# Antibody substitutions against a Burkholderiales helix-turn-helix protein

Target sequence: MVDNAGARQKIGKRLGQRIAEQRKALGWTQDQLAEQVGVDTETVSRFERGVAVPSVLTLDKLANVLNTSVSSLLSEASPSPSDQALRISAWLDRLPSEDGVFVVAQIKALCDHLHQQRGNAPLKSKAKGKSSPK

Starting antibody, with heavy (H:) and light (L:) chains each numbered sequentially: VH: EVKLQQSGAELARPGTSVKLSCKASGYTSTYGVMQWIKQRPGQGLEWIGAVNLGTGFTRFSQKFKGKATLTADKSSSTAYMQLSSLSSEDSAVYFCARDPFPPRTRLANALVYWGQGTSVTVSA VL: DIVMTQSQKFMSTSIGDRVSITCKASQNIRNYLAWYQQKPGQSPKLLIYSASNRYTGVPDRFIGSESGTDFTLTISNMQSEDLADYFCQQIYSSPRAFGAGTKLELK

This is the structural model for those sequences.
Amino acid sequence: MVDNAGARQKIGKRLGQRIAEQRKALGWTQDQLAEQVGVDTETVSRFERGVAVPSVLTLDKLANVLNTSVSSLLSEASPSPSDQALRISAWLDRLPSEDGVFVVAQIKALCDHLHQQRGNAPLKSKAKGKSSPK
Amino acid sequence: EVKLQQSGAELARPGTSVKLSCKASGYTSTYGVMQWIKQRPGQGLEWIGAVNLGTGFTRFSQKFKGKATLTADKSSSTAYMQLSSLSSEDSAVYFCARDPFPPRTRLANALVYWGQGTSVTVSA
Amino acid sequence: DIVMTQSQKFMSTSIGDRVSITCKASQNIRNYLAWYQQKPGQSPKLLIYSASNRYTGVPDRFIGSESGTDFTLTISNMQSEDLADYFCQQIYSSPRAFGAGTKLELK
């Protein structure tokens, strides 16, 4: 059971962390971000702390000013496969097609190796020290 | 190429108002902040204020609150500064300036682009 | 409001000398400081951002440094084209105040 206030708090906290991360990556203060977005510095502080949630229009401005996307600002820092896939896609977009194919092949090979390692692992603890015979 | 083109010199009488313009060209985005700077003859630079070109949001140095009014016209990419109740203290060159956008260079609001300046002379 | 102090309005120097122009902030502004050069009849030109980073096309002889709230622009082999006014600006928060300026003159 999640009320509207609780859901807004969870969304606001995650979004605020992403905004702060992107701002800091640019080397900007909250005051500098506020100036570029066109709001008070206190408003940016409230967004970053999750005390306030930006409107869709303000979120679009934030994304553009921070040179990122709304989807990137909304994504979790969590290791969910879908969020990781978005990050990997962005990395691949900067590569020539040939290099991208090579990278994808290496990712698949690593995933296959780790999957086999877990399938062969003893039941007690994580697999340790044993690599697949090759 | 980014350019800031300011309006021509102004000769004004005390107690009147003038409106200066600064037209931006060469930008690929409607986002950005235009800043205004005053320089009296033989004097240093004074920060007046800033206007967000997309939203019209403004900030001012305390000295210029009530003296300067900053506006922007998104459709023409032009910022305006109106100076009111002119006195001899307002005789100066006025610059518009802005940082680069998008912020890929991390220049932290450093003023990379400057207009050529507009001279305002207030005399009886 | 943050006040930026350039205590020397004029500095006399000679071609080839090392000259240092100082600027002091009234509070901690981290590295959010820019330096500008202005020659007579011209608009200011950005030299240094983030206290120590040279802007594109600025000669290596221009060196920005910081210590606490004290900021220094050093010219390490003064050339005739470097005779100008130099201004610091804090870009930490609005109002983004300038220092009063320092004019370099020949001895």
């Amino acid at each position: 059971m999640v009320d509207n206030a609780g859901a807004r708090q969870k969304i606001g906290k995650r979004l605020g962390q992403r905004i702060a991360e992107q701002r800091k990556a640019l080397g900007w203060t909250q005051d500098q971000l506020a100036e570029q977005v066109g709001v008070d510095t206190e408003t940016v502080s409230r967004f970053e702390r999750g005390v306030a949630v930006p409107s869709v229009l303000t979120l679009d401005k934030l994304a553009n000013v921070l040179n990122t996307s709304v989807s990137s600002l909304l994504s979790e820092a969590s290791p969910s496969p879908s969020d990781q896939a978005l990050r990997i896609s962005a990395w691949l977009d900067r590569l020539p097609s040939e290099d991208g194919v090579f990278v994808v092949a290496q990712i698949k090979a690593l995933c296959d190796h780790l999957h086999q390692q877990r399938g062969n692992a003893p039941l007690k603890s994580k697999a340790k020290g044993k690599s697949s015979p090759k | 190429e980014v350019k800031l083109q300011q309006s021509g010199a102004e000769l004004a009488r005390p107690g009147t108002s003038v409106k200066l313009s600064c037209k931006a060209s060469g930008y690929t985005s409607t986002y950005g902040v235009m800043q205004w700077i005053k320089q009296r003859p033989g004097q240093g630079l004074e920060w007046i204020g800033a206007v967000n070109l997309g939203t019209g949001f403004t900030r001012f140095s305390q000295k210029f609150k009530g003296k300067a009014t900053l506006t922007a016209d998104k459709s023409s990419s032009t910022a305006y500064m109106q100076l009111s109740s002119l006195s001899s203290e307002d005789s100066a060159v006025y610059f518009c300036a802005r940082d680069p956008f998008p912020p890929r260079t991390r220049l932290a609001n450093a003023l990379v682009y400057w207009g050529q300046g507009t001279s305002v002379t207030v005399s009886a | 409001d943050i006040v930026m102090t350039q205590s020397q309005k004029f500095m006399s120097t000679s071609i080839g000398d090392r000259v240092s122009i100082t600027c002091k902030a009234s509070q901690n502004i981290r590295n959010y400081l820019a330096w500008y050069q202005q020659k007579p009849g011209q608009s200011p030109k950005l030299l240094i951002y983030s206290a120590s980073n040279r802007y594109t096309g600025v000669p290596d002889r221009f060196i920005g440094s910081e210590s606490g709230t004290d900021f220094t622009l050093t010219i390490s082999n003064m050339q005739s084209e470097d005779l100008a006014d130099y201004f610091c600006q804090q870009i930490y928060s609005s109002p983004r105040a300038f220092g009063a300026g320092t004019k370099l003159e020949l001895k």

Every structure and binding effect here comes from computation, not experiment.

## Round 1: H:phenylalanine 57 to tyrosine, L:tyrosine 92 to glycine

Problem: If these were the only differences from the starting antibody, would binding remain the same?

Solution: No, it is predicted to increase. H:Tyr57 in CDR-H2 lies against target Gly38, Val39 and Asp40, as phenylalanine did. L:Gly92 in CDR-L3 gives up the ring's contact with target Thr29 but keeps the backbone hydrogen bond to it. These contacts do not explain the gain. Both substitutions enter the working design.

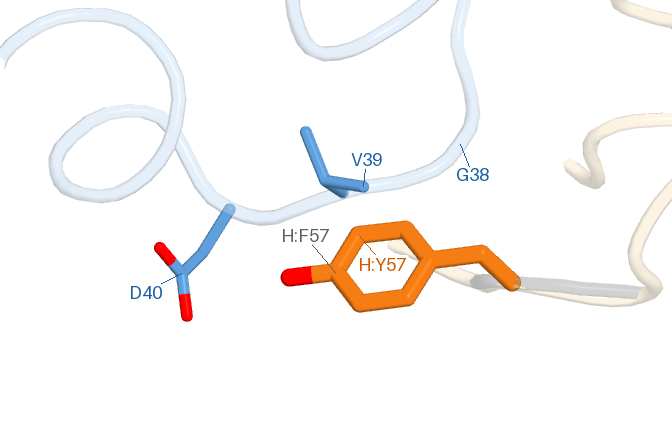
H:phenylalanine 57 to tyrosine near target Gly38, Val39 and Asp40, with the old side chain gray, the new orange and the target blue. Dashes in these pictures mark polar contacts in a single prediction; the discussion ignores those that don't recur across predictions.

## Round 2: H:valine 33 to proline

Problem: Does this substitution bring about stronger binding than the working design's?

Solution: No; predicted binding is about equal. Either residue at this CDR-H1 position rests against target Glu35 and Gln36. Nearby gains and losses may cancel: H:Thr55 gains a hydrogen bond to target Gly38, for example, while H:Tyr31 loses packing against target Asn64. Valine stays.

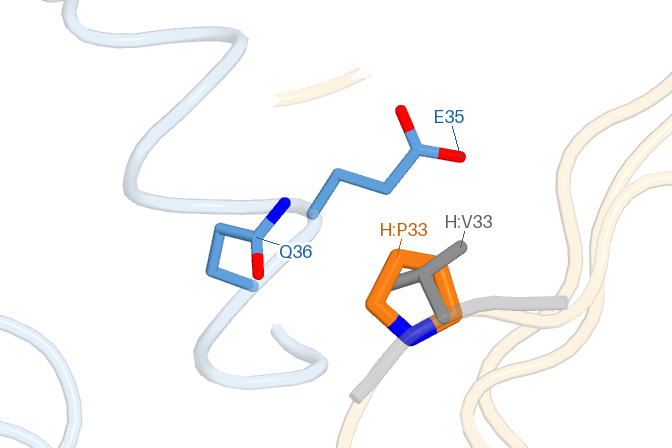
H:valine 33 to proline beside target Glu35 and Gln36.

## Round 3: H:arginine 59 to methionine, H:asparagine 109 to serine

Problem: Is there any binding benefit from this pair?

Solution: None; it is a large predicted liability. H:Arg59 in CDR-H2 formed salt bridges with target Asp31 and Glu35 and a hydrogen bond to Thr41, whereas H:Asn109 in CDR-H3 only grazed the target. The variant cannot be placed reliably, plausibly because uncharged methionine cannot pair with those acids. Neither substitution is kept.

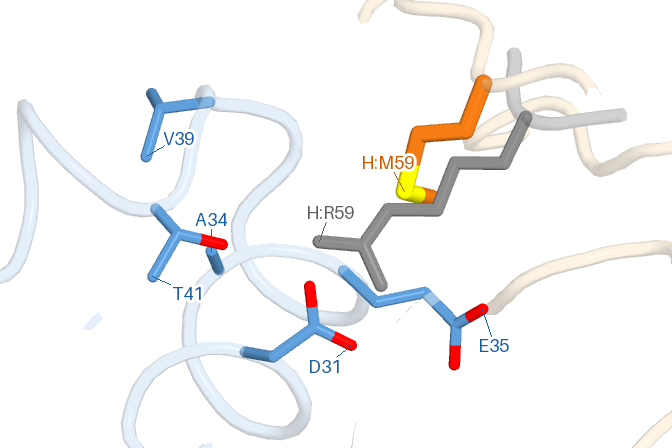
H:arginine 59 to methionine with target Asp31, Ala34, Glu35, Val39 and Thr41.

## Round 4: H:valine 33 to proline, H:asparagine 109 to serine

Problem: Is this variant a gain or a loss for binding?

Solution: Seemingly a gain, by prediction. H:Pro33 keeps valine's contacts, while H:Ser109 hydrogen-bonds to target Glu35, which asparagine only brushed. H:Gln35 also bonds to that glutamate, and L:Ser94 gains a bond to target Asp31. Proline alone was neutral, so serine probably helps, perhaps in concert with it. Both join the working design.

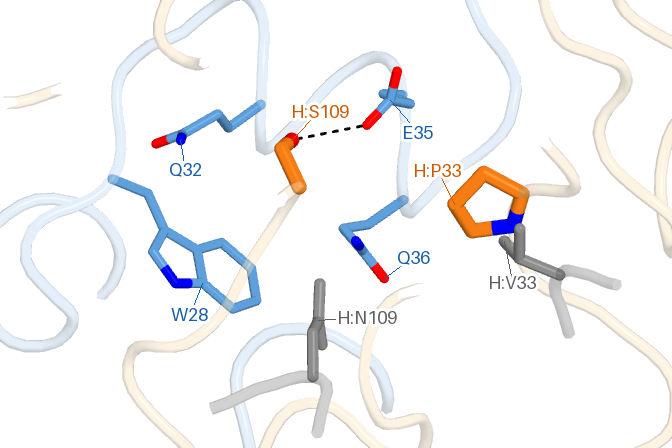
H:valine 33 to proline and H:asparagine 109 to serine with target Trp28, Gln32, Glu35 and Gln36.

## Round 5: H:threonine 55 to glycine, H:arginine 59 to glutamine

Problem: True or false: this variant binds less tightly than the working design?

Solution: True, it is predicted to bind far less tightly. H:Thr55 in CDR-H2 hydrogen-bonded to the backbone of target Gly38, and H:Arg59 engaged target Asp31, Val39 and Thr41. Glycine lacks the hydroxyl, glutamine lacks the charge, and no dependable pose emerges. As in round 3, losing arginine is the suspected cause, though it is not isolated. The pair is dropped.

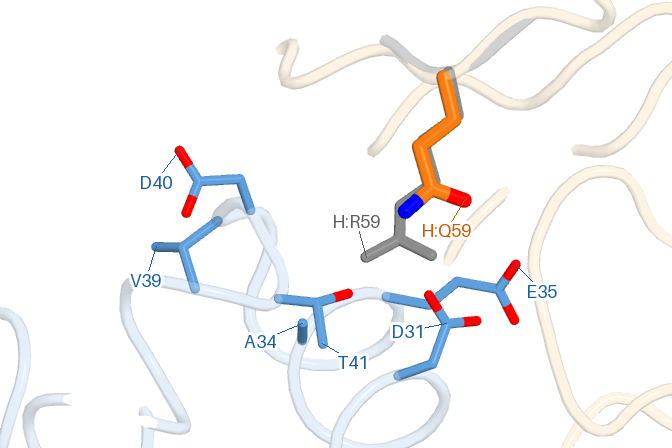
H:arginine 59 to glutamine, overlaid on the earlier pose, with target Asp31, Glu35 and Thr41.

## Round 6: L:glycine 92 to leucine

Problem: Is this variant likely to gain or lose affinity?

Solution: It is predicted to lose a great deal. The backbone bond to target Thr29 survives, but L:Ser94 loses a hydrogen bond to target Asp31. Glycine may allow a loop shape or close approach that a bulky side chain hinders. It stays.

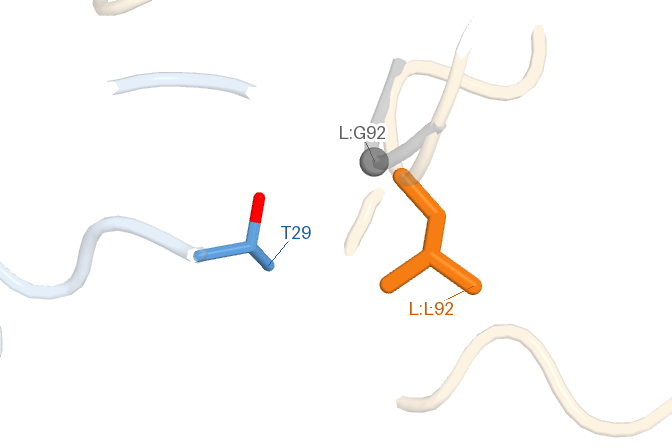
L:glycine 92 to leucine beside target Thr29.

## Round 7: H:glycine 32 to aspartate, H:arginine 104 to leucine

Problem: With only these differences from the working design, would binding remain the same?

Solution: No, it is predicted to fall sharply. H:Gly32 in CDR-H1 skimmed target Gln36; aspartate makes no lasting contact. H:Arg104 in CDR-H3 leaned on target Asn67; leucine merely brushes target Ser89 and Asp93. H:Arg59 and H:Ser109 also lose their hydrogen bonds to target Thr41 and Glu35, respectively, suggesting a wider disturbance. Neither substitution is kept.

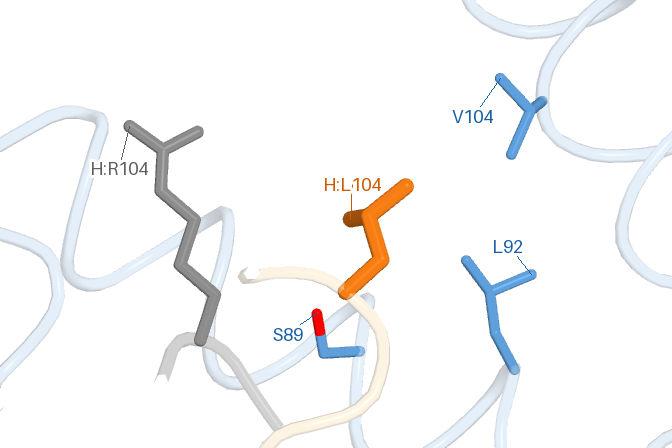
H:arginine 104 to leucine with target Ser89, Leu92 and Val104.

## Round 8: H:threonine 105 to leucine

Problem: Does this substitution strengthen binding?

Solution: No; predicted binding matches the working design's. Threonine in CDR-H3 hardly reached target Trp28. Leucine makes a nonpolar contact with target Leu26, and H:Arg106 gains a backbone hydrogen bond there, yet these additions bring no evident advantage. Threonine stays.

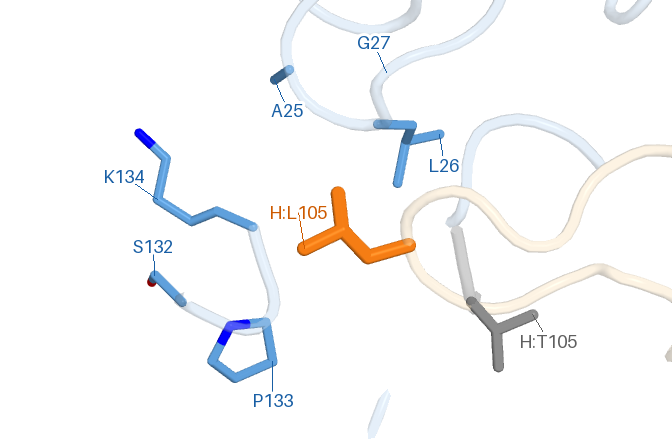
H:threonine 105 to leucine with target Ala25, Leu26 and Gly27.

## Round 9: H:arginine 104 to glutamate

Problem: Is there any binding benefit here?

Solution: No benefit and no harm are predicted. The contact with target Asn67 disappears and nothing stable replaces it, so it seems dispensable. Tolerance of a charge reversal casts suspicion on H:Asp32 in round 7, without clearing the leucine. Arginine stays.

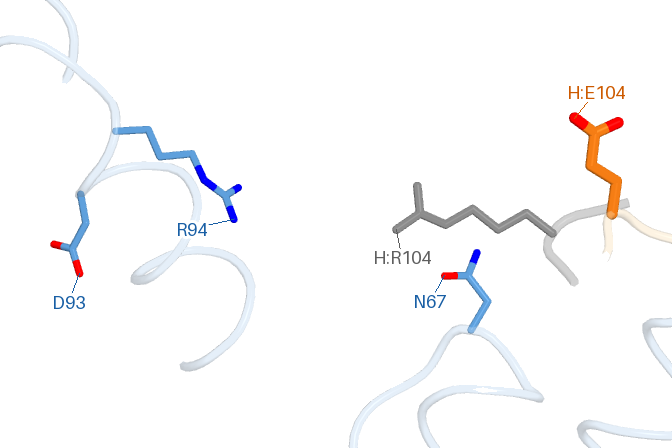
H:arginine 104 to glutamate with target Asn67, Asp93 and Arg94.

## Round 10: L:serine 93 to alanine

Problem: Is this variant a gain or a loss?

Solution: Seemingly neither; the prediction is a wash. Both small CDR-L3 residues only graze target Asp31, so the hydroxyl apparently contributes little. Serine stays.

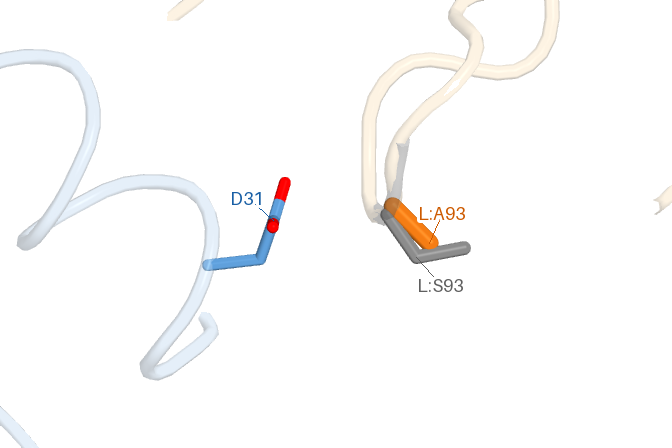
L:serine 93 to alanine beside target Asp31.

## Round 11: H:proline 33 to valine, L:glycine 92 to tyrosine

Problem: True or false: restoring these starting residues weakens binding?

Solution: True, and the predicted loss is large. H:Val33 keeps proline's contacts and L:Tyr92 again rests against target Thr29, but H:Gln35 loses its bond to target Glu35 and H:Thr55 lets go of target Gly38. The result fits a preference for glycine at L:92, although losing proline may contribute. The working design is unchanged.

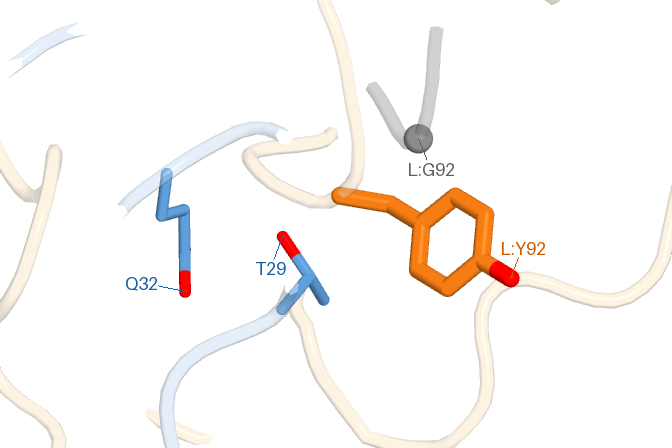
L:glycine 92 to tyrosine with target Thr29 and Gln32.

## Round 12: L:tyrosine 32 to lysine, L:glycine 92 to glutamate

Problem: Is this pair likely to gain or lose affinity?

Solution: It is predicted to lose affinity. L:Lys32 in CDR-L1 preserves tyrosine's contacts with target Gly27, Thr29 and Gln32 and adds a hydrogen bond to Gln32. L:Glu92 keeps the backbone bond to Thr29. However, L:Ile91 loses its bond to target Gln32, and L:Ser94 one to target Asp31. Replacing glycine may again unsettle CDR-L3, though lysine's share is unknown. Both are dropped.

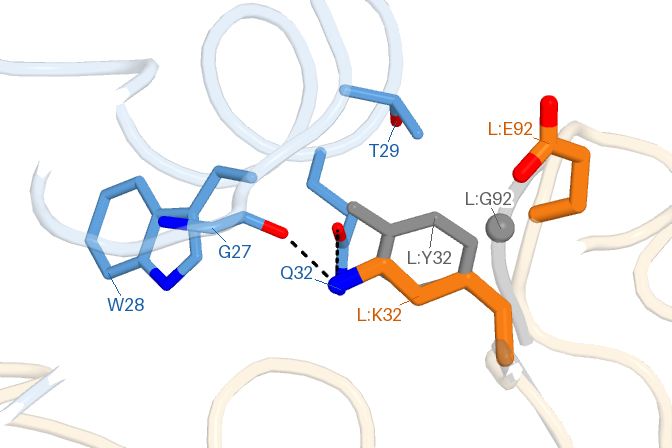
L:tyrosine 32 to lysine and L:glycine 92 to glutamate with target Gly27, Trp28, Thr29 and Gln32.

## Round 13: H:tyrosine 31 to glutamate

Problem: If this were the only change, would binding remain the same?

Solution: No, it is predicted to increase. This CDR-H1 position trades a hydrogen bond to target Asn64 for a salt bridge with target Lys61. Pairing with the positive lysine probably outweighs the neutral bond. Glutamate joins the working design.

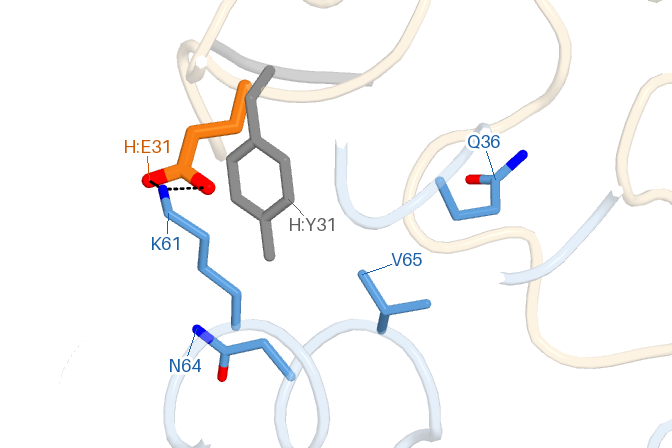
H:tyrosine 31 to glutamate with target Gln36, Lys61, Asn64 and Val65.

## Round 14: H:tyrosine 57 to phenylalanine

Problem: Does this substitution bring stronger binding?

Solution: No; predicted binding is much the same. Tyrosine's hydrogen bond to target Asp40 goes, but the ring still covers target Gly38, Val39 and Asp40. The hydroxyl seems optional, which points to L:Gly92 as the likelier source of round 1's gain. Tyrosine stays.

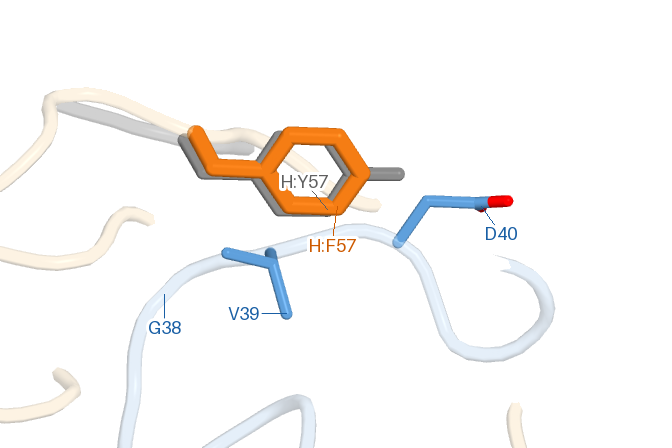
H:tyrosine 57 to phenylalanine with target Gly38, Val39 and Asp40.

## What this target wants from a binder

The best design comes from round 13 and is predicted to bind far better than the start. It carries H:Glu31, H:Pro33, H:Tyr57, H:Ser109 and L:Gly92.

Final sequence: VH: EVKLQQSGAELARPGTSVKLSCKASGYTSTEGPMQWIKQRPGQGLEWIGAVNLGTGYTRFSQKFKGKATLTADKSSSTAYMQLSSLSSEDSAVYFCARDPFPPRTRLASALVYWGQGTSVTVSA VL: DIVMTQSQKFMSTSIGDRVSITCKASQNIRNYLAWYQQKPGQSPKLLIYSASNRYTGVPDRFIGSESGTDFTLTISNMQSEDLADYFCQQIGSSPRAFGAGTKLELK

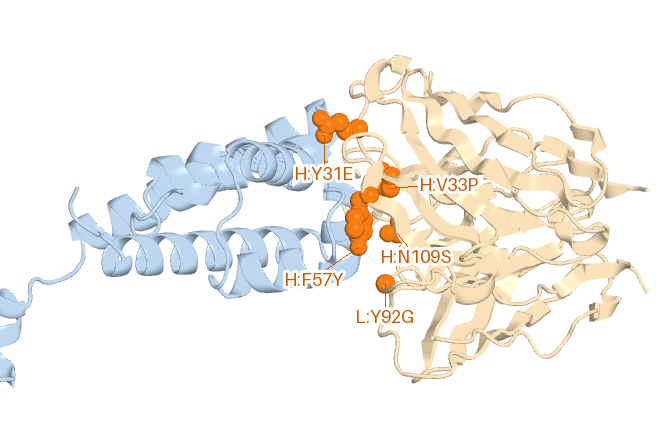
The final complex, with the target pale blue, the antibody pale orange and the substituted side chains as orange spheres.

The predictions favor matching the target's charges. H:Arg59 and L:Arg96 meet target Asp31 and Glu35, while an acid at H:31 meets target Lys61. Around target Glu35, they favor a small hydrogen-bond donor, H:Ser109, together with H:Pro33. Either aromatic ring tried at H:57 suits the target loop from Gly38 to Asp40. At L:92 they favor glycine, whose backbone alone engages target Thr29.

H:104, H:105 and L:93 show some tolerance but no predicted gain. The predictions argue against adding bulk at L:92, removing the charge at H:59 and, less certainly, placing aspartate at H:32.